The target is the mitochondrial import inner membrane translocase subunit Tim13 from Emericella nidulans.

Target sequence: MALFGSSAPAAAAPANSAEDVQQTKANLIAQLQQEMAMANAKKLISKVNQNCFENCITAPGSSLSASESTCLSSCMEKYIQFWNAASKAYIARATTQTVAANAMATEL

Starting binder: NFLKIIAAILREGVEEEDKEELKEAMEEVEEEEGGSPIKTATQFMIIYLKIALRRIAKDPSKAKSFKNILNIQ

Here is the predicted structure of the unmutated complex.
């Protein structure tokens, strides 16, 4: 199985352009991160709207009442907190695997 | 970066007439909330909903463009 040390963006790196390769890699990573963040943010907004709007807004008017605003704030904050915590846990797990590998190599 | 992405999505979901109002309100929230990105994002969403509901109440034909972001059936 091809493992995901997939640094296969070995995008034909010219031997004379280590800085160009580094910058191209950084640019590609940033672009991918932005695309993933956009997709995740759209899903978050959609979930927040579906769940919080249906639960908090019974008869939509031209403005939000105080009770509707409080309900939306609590509901939205819970979804955003959950999404943020899940993202941090995923990043922390990936980082821990990398640190553990480095620590083992260092001890040798 | 998270807040900028949410703000961009929300600005895309409002009419041109409302984009400046949304932008100014979101900037005011950023100044007030400071270092709380979760609370700031929550306030961005609430501001967007306030603008969307106001527009839909005044002109129901505009509900379609707001529904694309709100995902309201």
């Amino acid at each position: 199985m091809a493992l995901f040390g997939s640094s296969a963006p070995a995008a034909a790196a010219p031997a004379n352009s280590a800085e160009d390769v580094q910058q191209t890699k950084a640019n590609l990573i940033a672009q991918l991160q932005q695309e993933m963040a956009m997709a995740n943010a759209k899903k978050l907004i959609s979930k927040v709207n579906q769940n919080c709007f249906e639960n908090c807004i019974t008869a939509p008017g031209s403005s939000l009442s105080a009770s509707e605003s409080t309900c939306l704030s609590s509901c939205m904050e819970k979804y955003i907190q959950f999404w943020n915590a899940a993202s941090k846990a995923y990043i922390a797990r990936a980082t821990t695997q990398t640190v553990a590998a480095n620590a083992m190599a260092t001890e040798l | 970066n998270f807040l900028k992405i949410i703000a961009a999505i929300l600005r895309e979901g409002v009419e041109e007439e409302d984009k400046e109002e949304l932008k100014e309100a979101m900037e005011e929230v950023e100044e007030e909330e400071g270092g709380s990105p979760i609370k700031t994002a929550t306030q961005f969403m609430i501001i967007y909903l306030k603008i969307a509901l106001r527009r839909i109440a005044k002109d129901p034909s505009k509900a379609k463009s707001f529904k694309n972001i709100l995902n309201i059936q």

Every structure and binding outcome here comes from prediction, not measurement.

## Variant 1

Problem: Binder T42 rests against target S73 and M76, while binder Y48 and Q73 make no steady contact. What do T42V, Y48F and Q73N do together?

Solution: Predicted binding is reduced, so the starting binder remains the working design. The variant cannot be placed reliably, leaving no contacts to explain the loss.

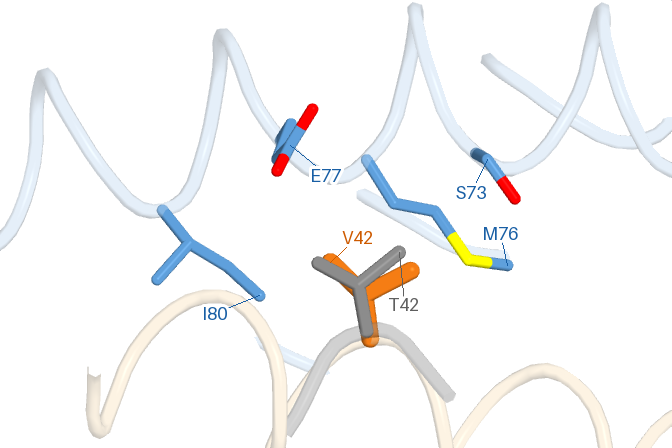
T42V is shown with the old side chain gray, the new one orange, and target S73, M76, E77 and I80 blue. Here and below, any dashes link polar atoms that lie close in one sampled model; the text counts only contacts that most of the models share.

## Variant 2

Problem: Binder M45 contacts target I45, V48 and M76, sharing the last with binder T42; binder E30 has no steady partner. How do E30L, T42I and M45L fare?

Solution: The variant slightly underperforms in silico and is dropped. Its pose is uncertain, but the new side chains may fit less well around target M76.

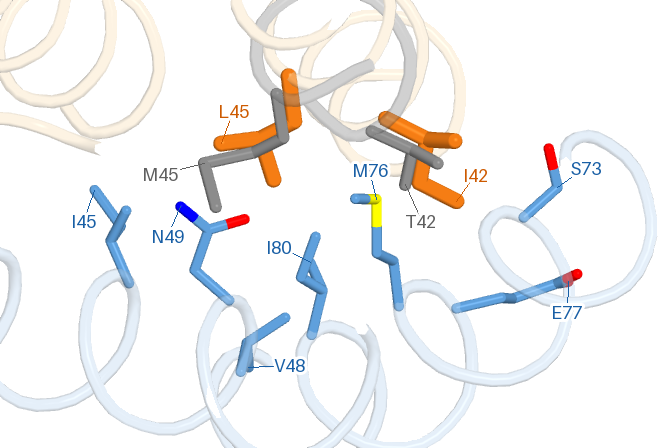
T42I and M45L appear with target I45, V48, S73 and M76.

## Variant 3

Problem: Binder I9 lies among target M38, A41, K42 and I45. Binder L53 meets target F53 and L64, and binder A57 meets target S62. What follows from I9Y, L53V and A57D?

Solution: Predicted affinity decreases sharply, and no dependable pose emerges. Added bulk, a shortened side chain and a new charge could each disturb packing.

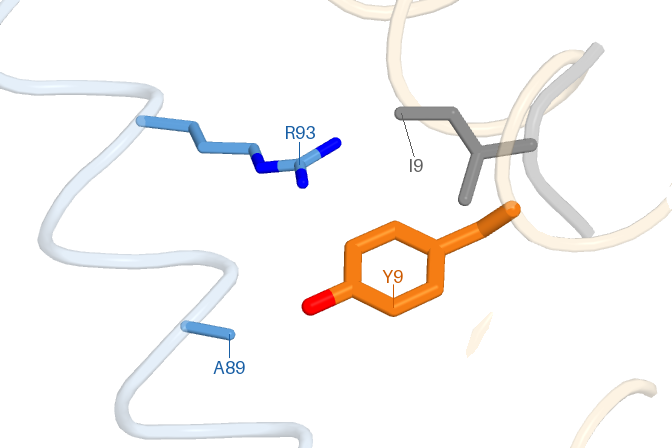
I9Y is shown near target A89 and R93, with the old binder overlaid on the new pose.

## Variant 4

Problem: Binder K50 leans on target L64. Does reversing its charge with K50E matter?

Solution: Predicted binding is essentially unchanged, and the edit is not kept. Glutamate still touches target L64, suggesting that this contact uses the side chain's carbon stem rather than its charge.

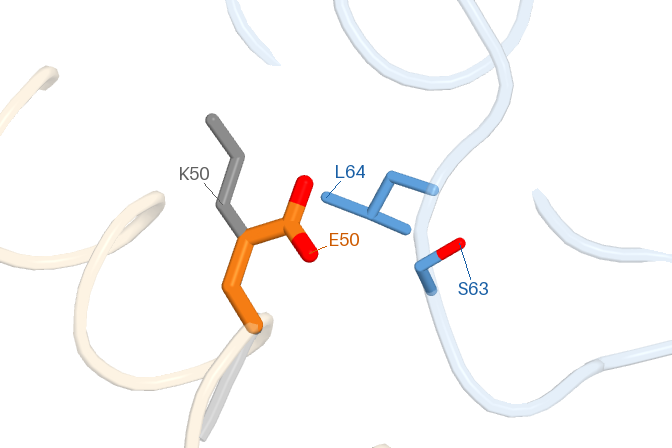
K50E appears beside target S63 and L64.

## Variant 5

Problem: Binder A41 only grazes target I80, and binder N68 and Q73 lack steady contacts. What is the effect of A41I, N68E and Q73N?

Solution: Predicted binding is slightly improved, and all three edits enter the working design. Binder I41 now packs against target I80, binder N73 brushes target K42, and binder E68 has no steady partner. The larger hydrophobic side chain plausibly fills a gap, though A41I is not tested alone.

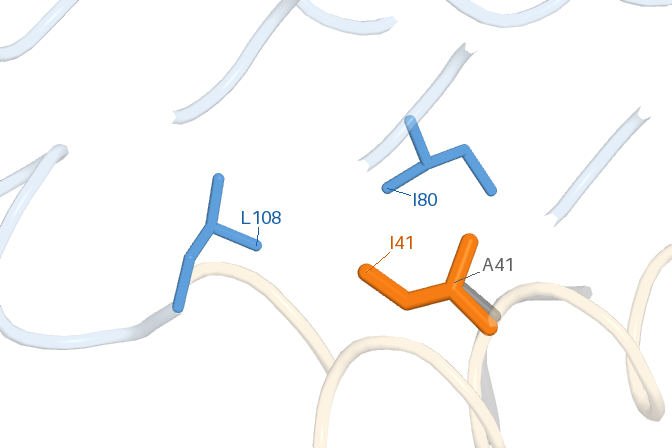
A41I is drawn with target I80 and L108.

## Variant 6

Problem: Binder F2 touches target A41, L44, W83, E107 and L108. Binder M45 sits on target I45, V48 and M76, while binder G13 has no steady contact. What happens with F2L, G13M and M45K?

Solution: The variant underperforms badly in silico, with no trustworthy pose. A likely contributor is M45K, since burying a charge among hydrophobic side chains is costly.

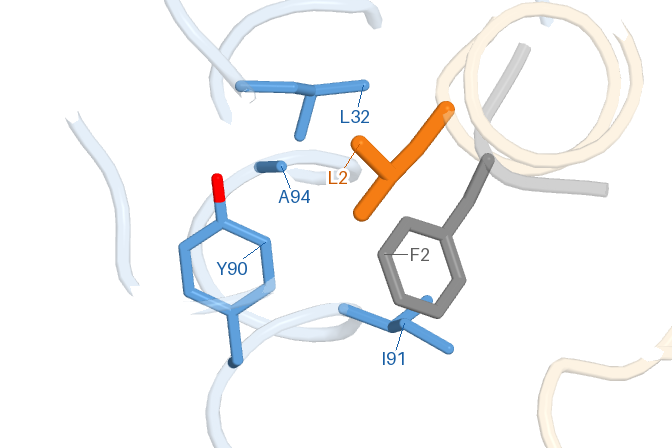
F2L is shown near target L32, Y90, I91 and A94, with the old binder overlaid on the new pose.

## Variant 7

Problem: Binder Q43 grazes target S73, and binder L53 contacts target L64. Binder L70 touches target F53 and forms a backbone hydrogen bond with target N49. How do Q43E, L53Y and L70R perform?

Solution: Predicted affinity decreases. The pose is unresolved, but replacing two leucines with larger, more polar residues may spoil hydrophobic packing.

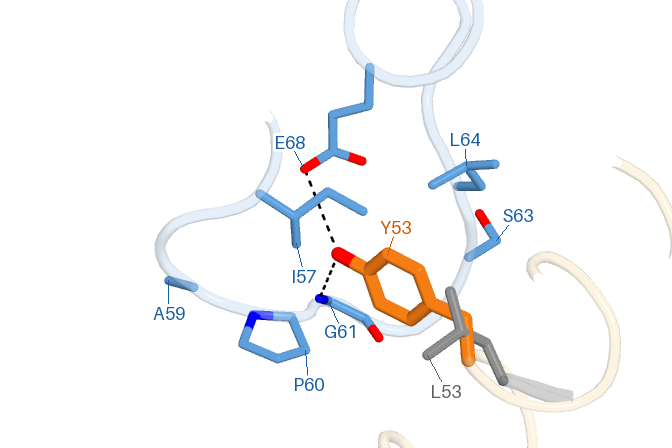
L53Y appears with target I57, P60, L64 and E68.

## Variant 8

Problem: Binder K50 still rests on target L64. What does K50F do by itself?

Solution: Predicted binding is greatly reduced. Without a reliable pose, contacts cannot say why. Since glutamate is tolerated, this position may suit a flexible, polar-tipped side chain better than a rigid ring.

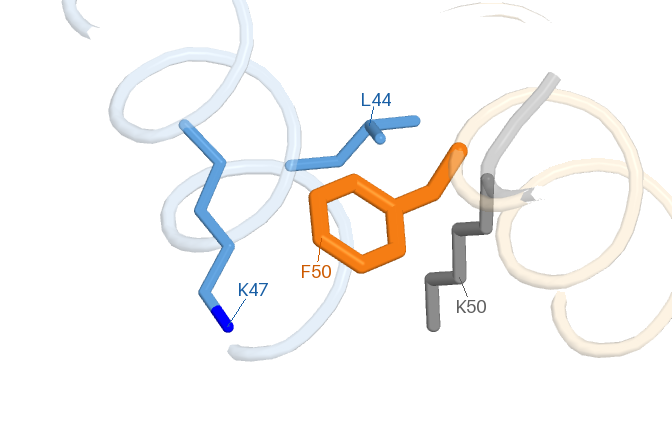
K50F is shown near target L44 and K47, with the old binder overlaid on the new pose.

## Variant 9

Problem: Along the binder's first helix, F2, I5 and I9 cover a target surface including A37, M38, A41, I45 and W83. What comes of F2N, I5V and I9Y?

Solution: This variant underperforms in silico and has no convincing placement. Changing polarity and size together probably disrupts the helix's hydrophobic face.

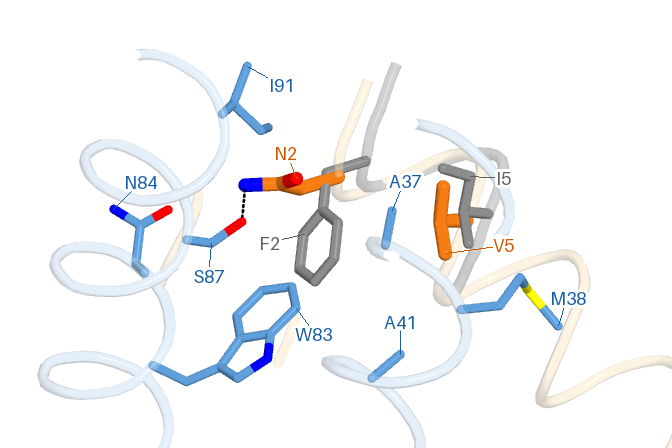
F2N and I5V are drawn with target A37, M38, A41 and W83.

## Variant 10

Problem: F66, in the binder's fourth helix, contacts target F53. How does F66P compare?

Solution: Predicted binding is about unchanged, and the working design keeps F66. Proline still reaches target F53, which may explain the tolerance despite its tendency to distort helices. Binder L70, however, loses its hydrogen bond to target N49.

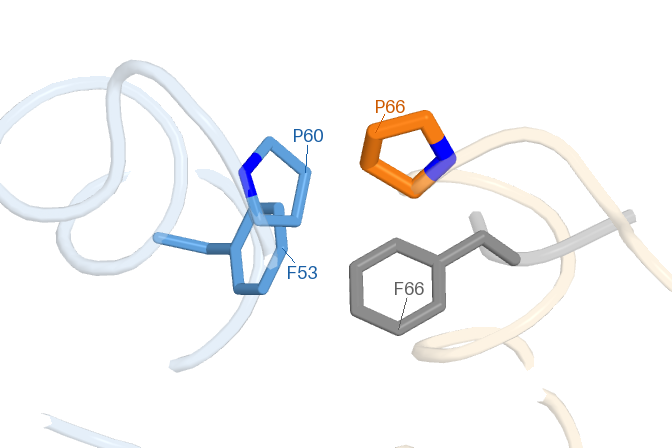
F66P appears beside target F53 and P60.

## Variant 11

Problem: Binder T42 contacts target S73, M76 and E77; binder I46, target L72 and M76; and binder L53, target L64. What do T42N, I46R and L53H bring?

Solution: Predicted affinity decreases steeply, and the pose is uncertain. Polar and charged groups probably make poor partners for the target's leucines and methionine.

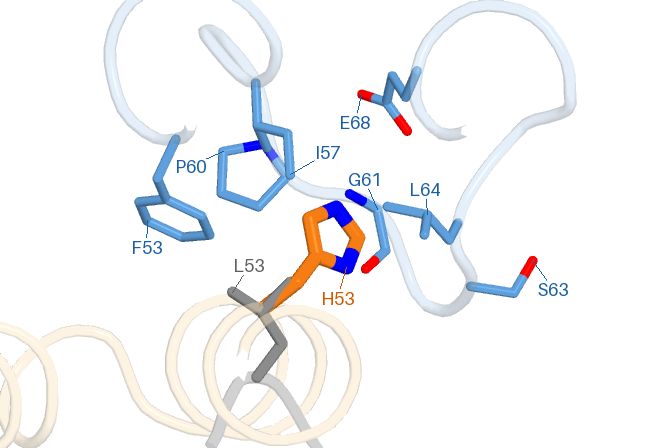
L53H is drawn with target F53, I57, P60 and L64.

## Variant 12

Problem: The partners of binder F2 include target A41, L44 and W83. What is the result of F2D alone?

Solution: Predicted binding is reduced. Aspartate retains only the contact with target W83, suggesting that a short, charged side chain cannot cover this hydrophobic patch as the ring does.

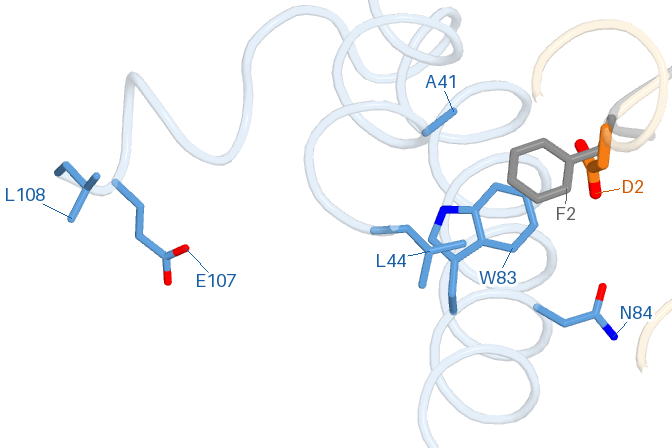
F2D appears with target A41, L44, W83, E107 and L108.

## Variant 13

Problem: Binder N1 touches target E107, while binder T42 and I46 span target L72, S73, M76 and E77. How does the design respond to N1Y, T42N and I46H?

Solution: It underperforms by a wide margin in silico, without a credible pose. As in variant 11, added polarity near target M76 may be responsible, though neither variant isolates it.

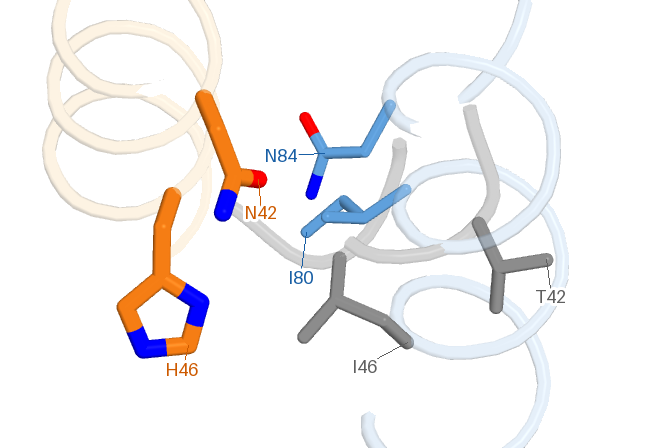
T42N and I46H are shown near target I80 and N84, with the old binder overlaid on the new pose.

## Variant 14

Problem: Binder F2 reaches target L44 and W83, among others; binder I5 meets target A37 and M38; and binder T42 meets target S73, M76 and E77. What do F2L, I5A and T42I yield?

Solution: Predicted affinity decreases. Binder L2 keeps target W83 but loses L44, binder A5 keeps both partners, and binder I42 trades target S73 for I80. The smaller first-helix side chains may bury less surface, although T42I could also contribute.

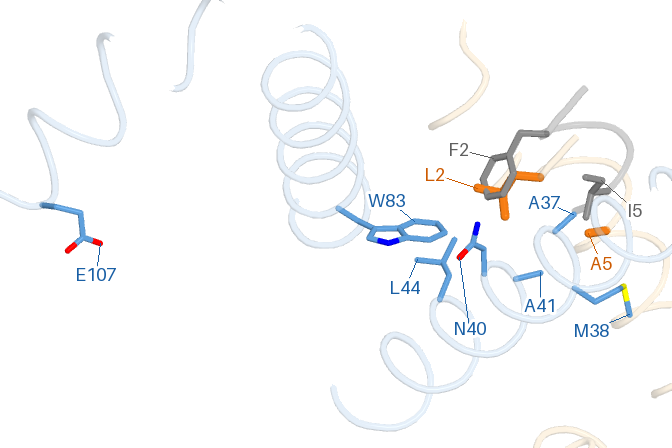
F2L and I5A are drawn with target A37, M38, A41, L44 and W83.

## Variant 15

Problem: Binder T42 sits on target S73, M76 and E77, binder K50 on target L64, and binder I72 on target I45. What happens with T42V, K50E and I72V?

Solution: Predicted affinity increases, and all three edits join the working design. Each position keeps its partners, and backbone hydrogen bonds appear from binder V72 to target S46 and from binder R54 to target S62.

Valine resembles threonine in shape but lacks the hydroxyl, which may suit target M76. Credit remains unclear, as T42V also occurs in the underperforming variant 1, K50E alone makes little difference, and I72V is never isolated.

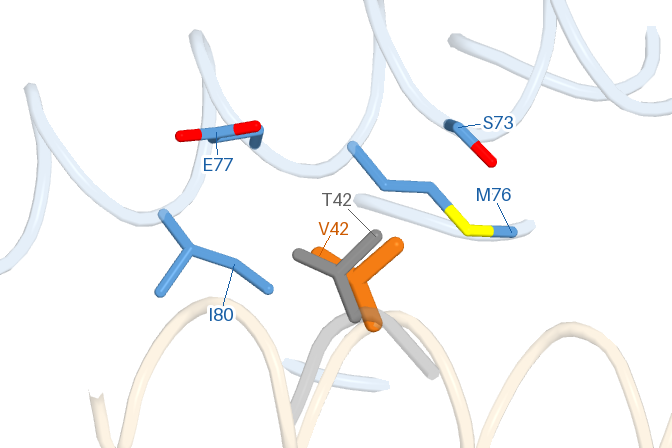
T42V appears with target S73, M76, E77 and I80.

## Variant 16

Problem: Binder G13, in the first helix, has no steady target contact. What does G13N do?

Solution: The variant outperforms the working design in silico and replaces it. Asparagine has no steady partner either, so contacts do not explain the gain. Replacing flexible glycine may steady the binder's own backbone.

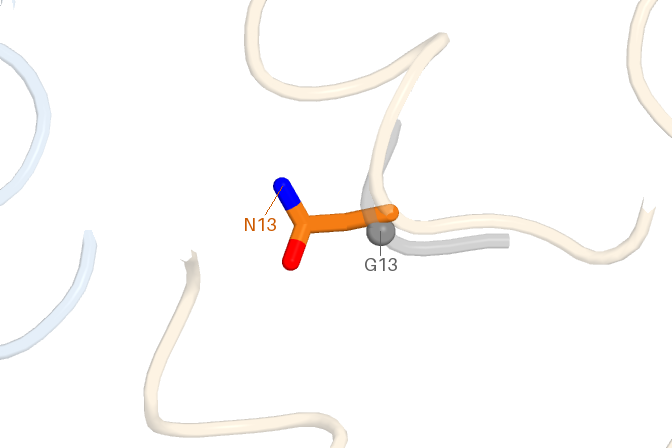
G13N is shown with no target residue near enough to draw.

## What the predictions favor

The best design carries G13N, A41I, T42V, K50E, N68E, I72V and Q73N. Its interface is confidently modelled, and its predicted binding is greatly improved over the start.

Final binder: NFLKIIAAILRENVEEEDKEELKEAMEEVEEEEGGSPIKTIVQFMIIYLEIALRRIAKDPSKAKSFKEILNVN

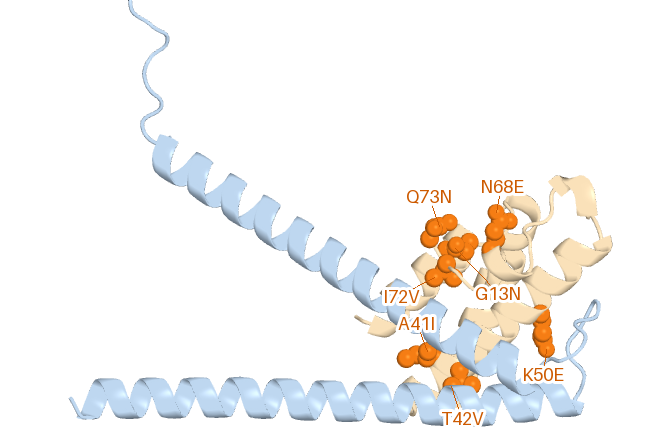
The final complex has the target pale blue, the binder pale orange, and side chains that differ from the start as orange spheres.

The predictions favor a hydrophobic face on the binder's first helix, where F2, I5, I6, I9 and L10 cover target M38, A41, L44, I45 and W83. On the third helix, they favor nonpolar I38, I41, V42, M45 and I46 against target I45, V48, L72, M76 and I80, with a salt bridge from binder K39 to target E77.

Target L64 appears to suit leucine at binder position 53 and either lysine or glutamate at 50. Binder L70 and V72 add nonpolar packing and, with R54, backbone hydrogen bonds. At binder position 13, asparagine is favored over glycine.

The clearest binder edits to avoid, by prediction, are F2D and K50F, each tested alone. Combined edits also argue, less firmly, against polar or charged replacements at binder positions 42, 45, 46, 53 and 70, smaller side chains at 5, and tyrosine at 9.